The target is bacterial dihydrofolate reductase: MIISLIAALAVDRVIGMENAMPWHLSADLAWFKRNTLDKPVIMGRRTFESIGKPLPGRHNIVLSSHPGVNDDVTWVSTPAQALAAAGAVAEVMVIGGGKVYETFLPQAGRLYLTHIDAEVDGDTWFPDYEPDEWQSTFSAFHDADEKNTHSYCFEVLERRG

The starting binder is a nanobody, numbered sequentially along its chain: QVQLVESGGGMVQPGGSLRLSCAASGFTFGSIKDSWVRRAPGKGPEWVSSIIGIGGKILYADSVKGRFTISRDNAKNTLYLQMNSLKPEDTALYYCAKLSIDDGDMTVDWGQGTQVTVSS

The two are predicted to dock like this:
């Protein structure tokens, strides 16, 4: 089982859920869907609350010490319980927020990053990762257009070794 | 399906004011983020302002802070942008955008836009 992180990063690795950031990127929504569909997704409570509904077509696993009332998601209280709830799958996707990324990064084998050319005042950052530990295996830059308010670069990184 | 129609654009002198409206029609599944985005002649899109979630956290681009006010009337399913102290650089086609989640996933719906022209 590969543990993967998927995140959209503003300048200086500032993060937040796309729904709370000062941009609209239809291409990033498509990228996110394409890389998470039919896979378990792990998220923190704040990330789930900002989406407001379970993501369709995915097993939604929400990490929180205080389980919510939504029966359409799996509530867990520890990272080990989150991975157990994902089950026997090829890949599990960690979708945020910052504390959840920090928790799973040491175990992650793959990163799906969207680098967005936006300066954002924020208080949450994607964890600092060592470039020497990761190999970029995909990179695609795109300019802003009618459906995307900023330029962005999709990148996939695989852990070396 | 959601359809968005902007209105309230027009020609105005520098220092003037306009109020834009965006009326949503059709079924609306939970609104995650409502935004105004503008596109000036010869330029790419520029995010202007958003209201996020039911709690209504509001964000503005630095270029419009203190001059523009975003608001939302949930009962009328209508988004507003009050634009004061307008400058020639505010000349643009103004779009509303709505981020929501439905049976198919998170989607963004865009309006057709309303033209704002600021010139003497």

Every structure and binding effect described here is a computed prediction, and none has been measured.

Is the p.Ile52Asn variant predicted to improve on the starting sequence? Yes, by a wide margin. In the binder's CDR2, isoleucine rests against target Ala20, whereas asparagine lies against target Asn19. Binder Leu59 takes up the Ala20 contact and binder Trp110 gains a hydrogen bond to target Ser26, although binder Leu99 leaves Asn19. A small amide probably suits this partly polar loop better than a branched hydrocarbon does. This design becomes the parent sequence, the one on which further changes are made and judged.

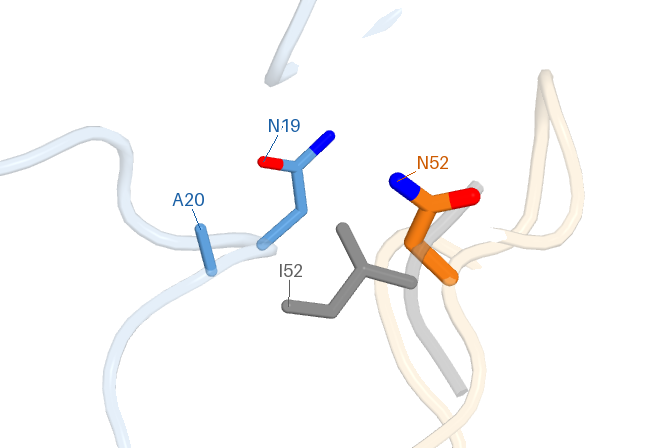
The p.Ile52Asn change, with the old side chain in gray, the new one in orange, and target Asn19 and Ala20 in blue. Each close-up shows one of several predicted models, with close polar atoms joined by dashes; only those that persist from model to model count as bonds in the text.

Could p.Thr107Phe cost the binder some of its grip? Yes, the predicted grip loosens sharply. Threonine at this CDR3 position only grazes target Leu29, and phenylalanine does the same, so the contacts do not explain the loss. The large ring may disturb the shape of the loop. Thr107 stays.

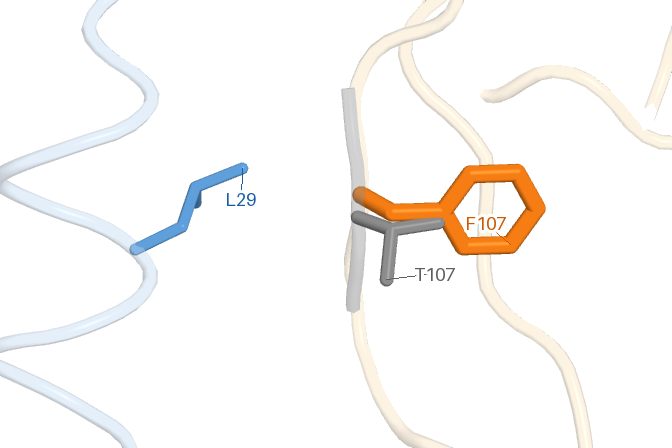
The p.Thr107Phe change beside target Leu29.

Does binding drop with p.Asp105Met? Yes, it is predicted to drop steeply. Asp105, in CDR3, forms a salt bridge with target Arg58 and leans on target Lys33. With methionine there, the binder cannot be placed reliably on the target. A neutral side chain cannot replace the salt bridge, which suggests that negative charge beside these basic residues helps anchor the loop. The parent sequence keeps its aspartate.

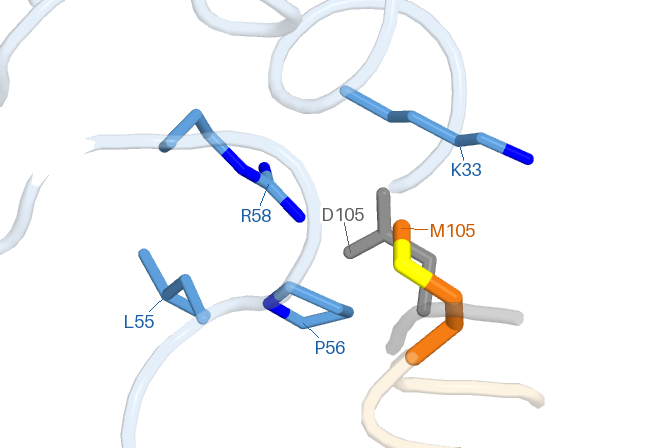
The p.Asp105Met change with target Lys33, Leu55, Pro56 and Arg58.

Is binding worse or better with p.Val108Tyr? Worse, according to the prediction. Valine at this CDR3 position makes only glancing contact with target His24, Ser26 and Leu29. Tyrosine presses against these and target Leu25, and hydrogen bonds to target Glu18 and the backbone of Trp23. Its neighbors pay a price, however. Although binder Val37 now reaches His24, binder Lys33 and Ala97 lose their contact with it, and binder Trp110 loses its bond to Ser26. The ring seems to displace more useful contacts than it supplies, and the change is dropped.

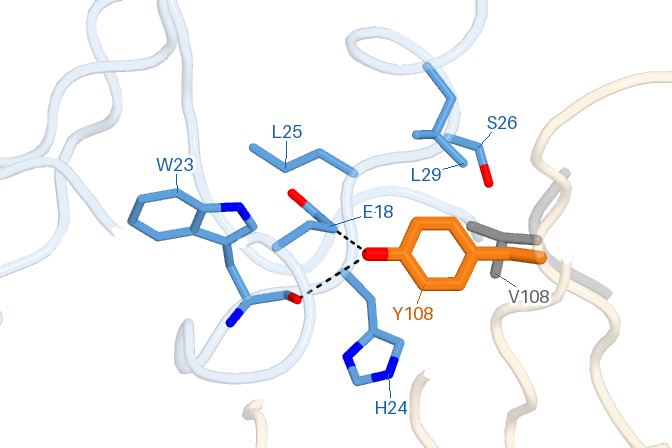
The p.Val108Tyr change among target Glu18, Trp23, His24, Leu25, Ser26 and Leu29.

Does the binder attach better after p.Ser35Thr + p.Ile54His + p.Ala97Met? No, it is expected to attach far less well. Ser35 in CDR1 hydrogen bonds to target His24, while threonine makes no lasting contact with the target. Position 54 in CDR2 skims target Glu49 and Gly52 with either side chain, and position 97 in CDR3 stays against His24. Elsewhere, binder Lys33 gains a salt bridge to target Glu18 but leaves His24, and binder Trp47 picks up target Trp23 and Thr149. Binder Pro45 and Ile101 lose target Ala144 and Leu55, respectively. Disruption around His24 is a plausible cause, but this design cannot pin the loss on any one change. None is kept.

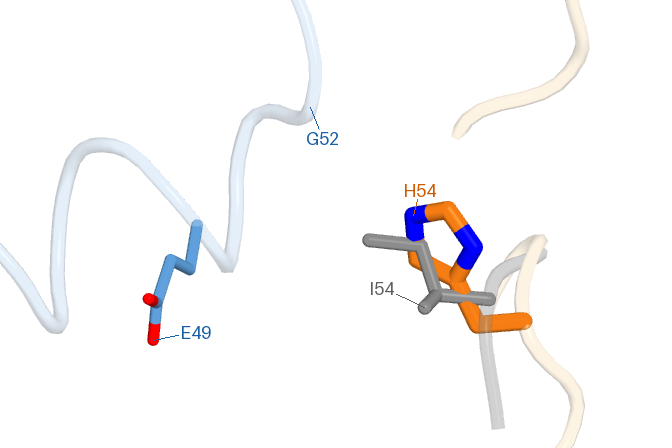
The p.Ile54His change near target Glu49 and Gly52.

Is binding diminished in the p.Val108Lys variant? Yes, computed binding is weaker. Where valine brushes the surface, lysine lies along target His24, Leu25, Ser26 and Leu29, bonds to the Leu25 backbone and forms a salt bridge with target Glu18. Binder Lys33 also pairs with Glu18, and binder Trp47 reaches target Thr149. As with tyrosine, though, binder Lys33 loses its contact with His24. That shared loss may matter, as may the cost of crowding two positive charges together. The parent sequence is unchanged.

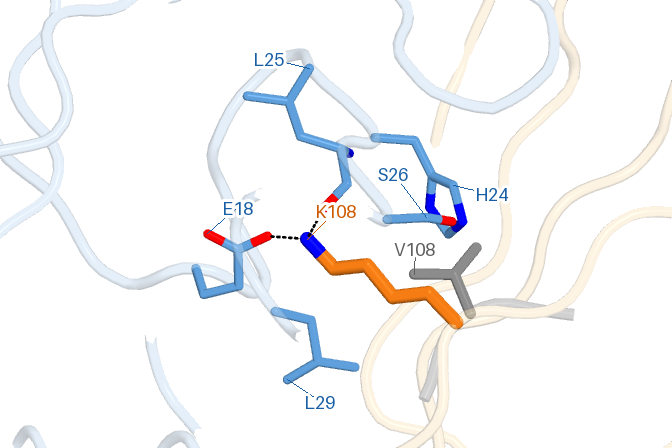
The p.Val108Lys change with target Glu18, His24, Leu25, Ser26 and Leu29.

Is p.Ile32Ser predicted to be an improvement on the parent sequence? No, it is a long step backward. Ile32 in CDR1 nestles against target Asn19 and Ile51, but serine hardly reaches Asn19 and misses Ile51. Binder Asn52 gains a hydrogen bond to the Asn19 backbone, while binder Leu59 slips off target Ala20. Serine is probably too small and polar to fill the space, so isoleucine remains.

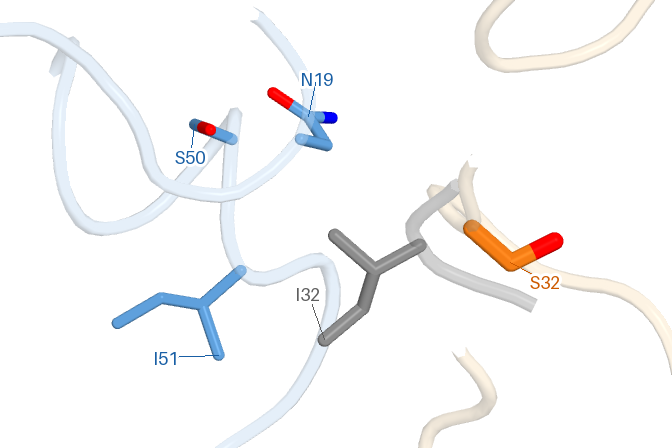
The p.Ile32Ser change beside target Asn19, Ser50 and Ile51.

Could p.Ile32Gln loosen the binder's hold? Yes, the modelled hold loosens, though less than with serine. Glutamine trades the close fit against target Asn19 and Ile51 for a hydrogen bond to the Ile51 backbone, and binder Asn52 again bonds to the backbone of Asn19. The longer side chain may recover part of what serine gives up, but hydrogen bonds appear to be a poor exchange for nonpolar contact here. This change is also set aside.

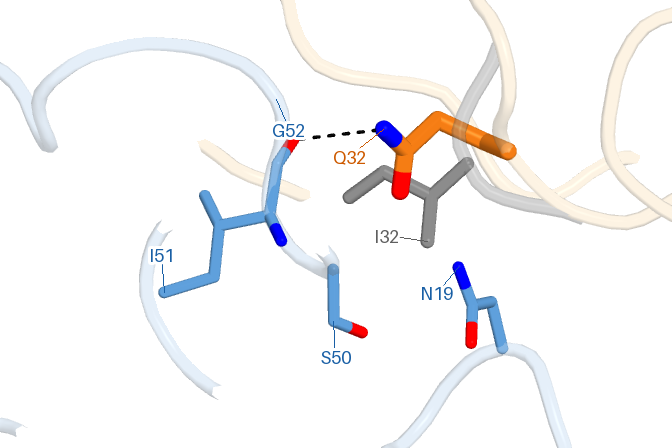
The p.Ile32Gln change with target Asn19, Ser50, Ile51 and Gly52.

Does binding fall in the p.Met106Leu variant? No, it is predicted to climb. Both side chains sit in CDR3 against target Leu29, Phe32 and Leu55, a hydrophobic patch formed by a helix and a loop. The partners are the same, so the contacts alone do not account for the gain. Leucine is branched and less flexible than methionine, and may fit more snugly or give up less freedom on binding. Leu106 joins the parent sequence.

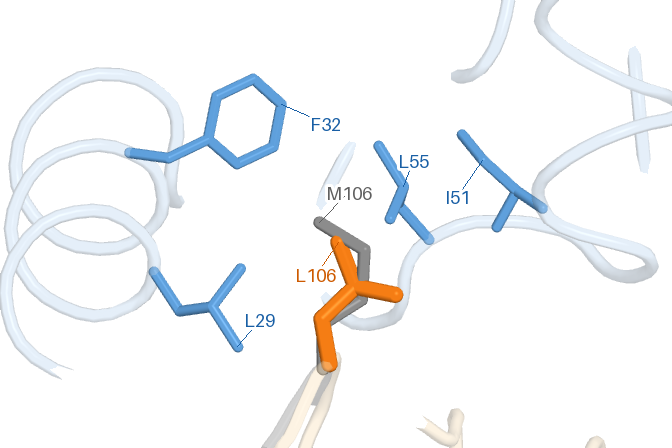
The p.Met106Leu change among target Leu29, Phe32, Ile51 and Leu55.

Does p.Ile54Glu make binding worse or better? Better, in the prediction. Neither isoleucine nor glutamate keeps a consistent contact with the target from this CDR2 position, so no direct interaction explains the result. A charged side chain may simply be more comfortable facing water, or it may act through longer-range electrostatics. Glu54 is carried forward.

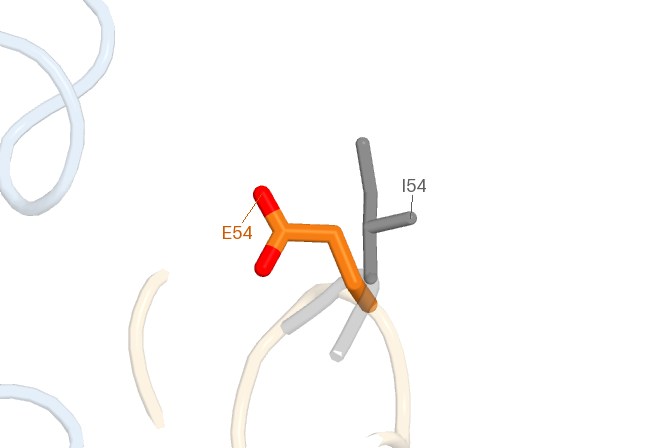
The p.Ile54Glu change, with no target residue near enough to be drawn.

After p.Lys57Ile + p.Gly104Lys + p.Val108Gln, does the binder attach better than before? Yes, it is expected to attach better. Position 57 in CDR2 stays against target Ala20, and position 104 in CDR3 remains at the fringe of target Pro56. Val108, which in this parent sequence contacts target His24 and Leu29, gives way to a glutamine that hydrogen bonds to His24 and lies against it and target Ser26. Binder Ile101 gains target Pro56, while binder Trp110 loses target Thr149.

Unlike tyrosine and lysine at 108, glutamine leaves binder Lys33 in contact with His24. That could help, as could a nonpolar isoleucine beside Ala20, but no design tests these changes separately. All three enter the parent sequence.

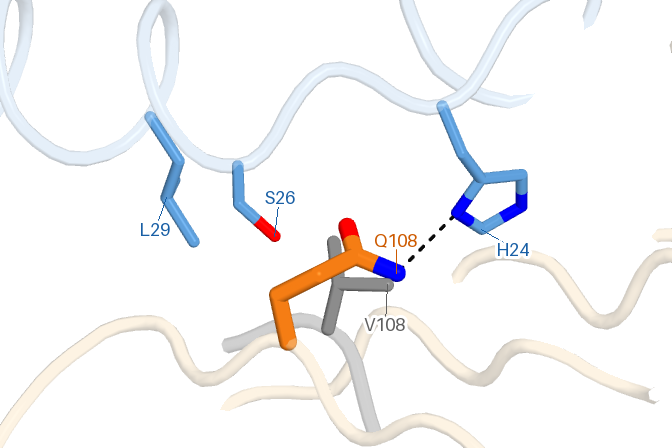
The p.Val108Gln change beside target His24, Ser26 and Leu29.

Is binding weakened by p.Leu59Tyr? Yes, predicted binding is weaker. Leu59 in CDR2 spans target Ala20, Met21 and Pro22, whereas tyrosine keeps only Ala20. Binder Lys33 gains a contact with Ala20 but loses both its salt bridge and its backbone hydrogen bond to target Glu18, and binder Asn52 comes away from target Asn19. The larger, flatter side chain seems to upset the fit along this whole loop. Leucine is retained.

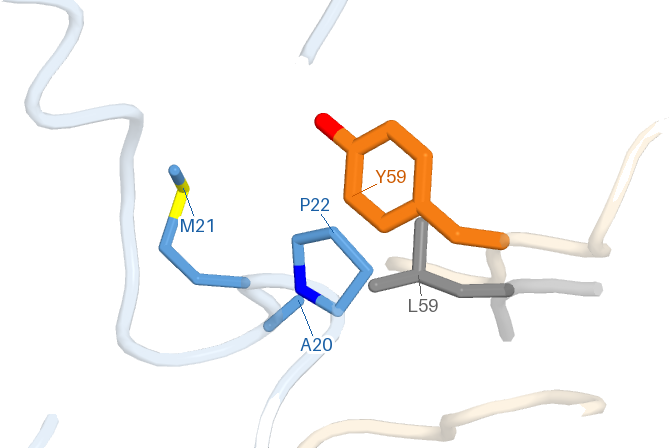
The p.Leu59Tyr change with target Ala20, Met21 and Pro22.

Is the p.Ala97Tyr variant predicted to outdo the parent sequence? No, it falls far behind. Tyrosine contacts target His24 as alanine does, and binder Gln108 adds a hydrogen bond to target Ser26 and a contact with Leu29. But binder Ile32 loses target Asn19, and the binder's framework residues Val37 and Pro45 lose target Thr149 and Ala144, respectively. Such scattered losses suggest that the ring wedges the two surfaces apart. The earlier design containing Met97 fits that reading, though it carries other changes too. Ala97 stays.

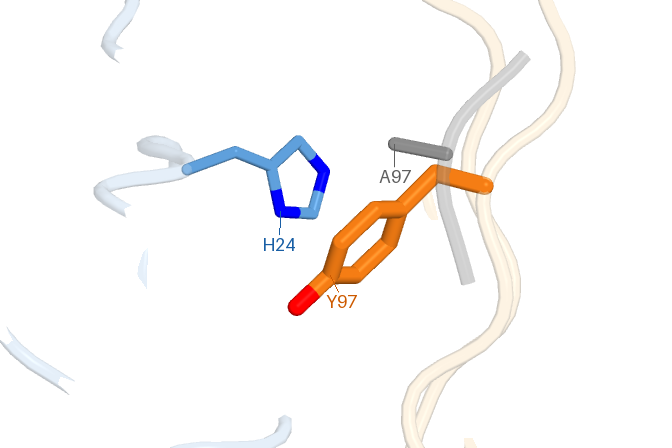
The p.Ala97Tyr change next to target His24.

Could p.Asp34Gly weaken the grip on the target? Yes, the computed grip is much weaker. Asp34 in CDR1 has only a faint contact with target His24, yet with glycine no dependable bound arrangement emerges. So slight a contact does not explain the loss. Position 34 lies between binder Lys33 and Ser35, which both hydrogen bond to the target, and a flexible glycine may fail to hold them in place. The change is not kept.

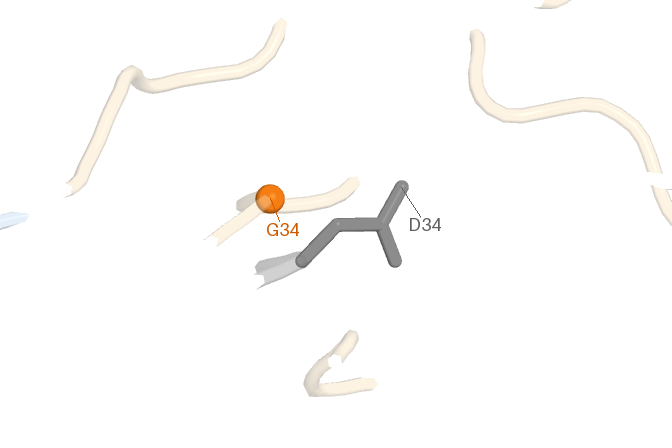
The p.Asp34Gly change, with no target residue close enough to appear.

Does binding drop in the p.Ile32Pro variant? Yes, modelled binding drops. Proline only skirts target Asn19, Ser50 and Ile51, where isoleucine fits closely against Asn19 and Ile51. Binder Trp47 gains target Trp23 and binder Gln108 bonds to target Ser26, but binder Ile101 leaves target Leu55 and binder Asp103 loses its salt bridge to target Lys53. Like serine and glutamine, proline apparently cannot reproduce isoleucine's nonpolar reach, and it may also constrain the backbone. Ile32 remains.

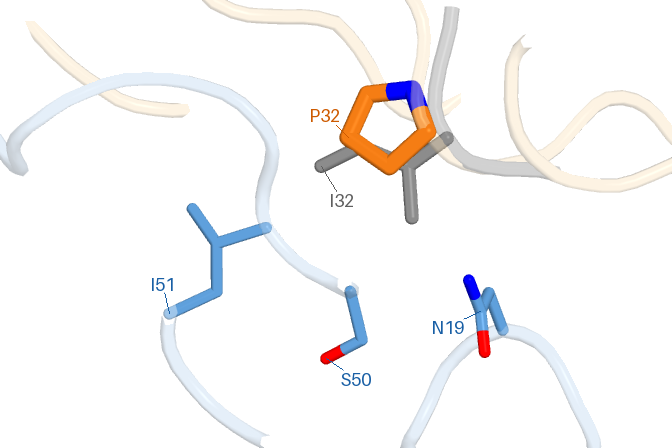
The p.Ile32Pro change beside target Asn19, Ser50 and Ile51.

The best design of the series carries p.Ile52Asn + p.Ile54Glu + p.Lys57Ile + p.Gly104Lys + p.Met106Leu + p.Val108Gln. It is predicted to bind far better than the starting nanobody, and its interface is modelled with confidence.

Its sequence is: QVQLVESGGGMVQPGGSLRLSCAASGFTFGSIKDSWVRRAPGKGPEWVSSINGEGGIILYADSVKGRFTISRDNAKNTLYLQMNSLKPEDTALYYCAKLSIDDKDLTQDWGQGTQVTVSS

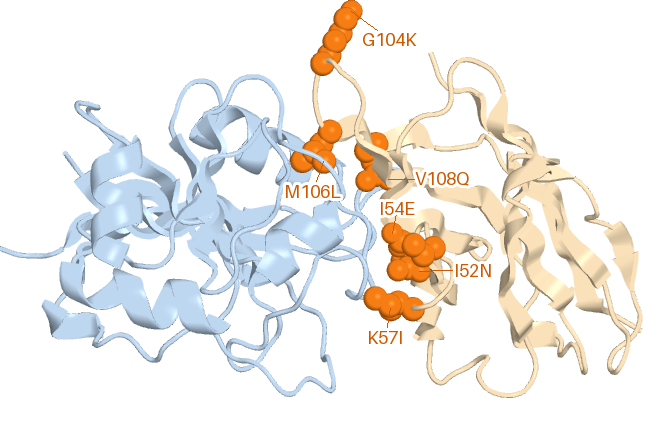
The whole final complex, with the target in pale blue, the binder in pale orange and the side chains that differ from the start as orange spheres.

Against this target, the predictions favor a binder that closely follows the loop from Glu18 to His24. Binder Lys33 hydrogen bonds to that loop's backbone and pairs with Glu18, while binder Ser35 and Gln108 hydrogen bond to His24, with a small alanine at 97 alongside. The preferred binder also has an isoleucine at 32 bridging target Asn19 and Ile51, a small amide at 52, and a leucine at 59 lying along target Ala20 to Pro22. Its framework residues Val37, Pro45, Trp47 and Trp110 extend the interface to the target loop from Ala144 to Thr149.

In CDR3, the predictions favor leucine at 106 for the hydrophobic patch of target Leu29, Phe32 and Leu55, and an acidic side chain at 105 for target Arg58. Binder Ile101 and Asp103 add nonpolar contact and a salt bridge around target Lys53. Among binder positions with little direct contact, the preferences are aspartate over glycine at 34, glutamate over isoleucine at 54, and threonine over phenylalanine at 107.

The predictions disfavor tyrosine at binder positions 59, 97 and 108, lysine at 108, polar residues or proline at 32, and loss of the charge at 105. On this surface, a side chain that makes more contacts of its own can still lower predicted binding, so each change is best judged together with what happens to its neighbors.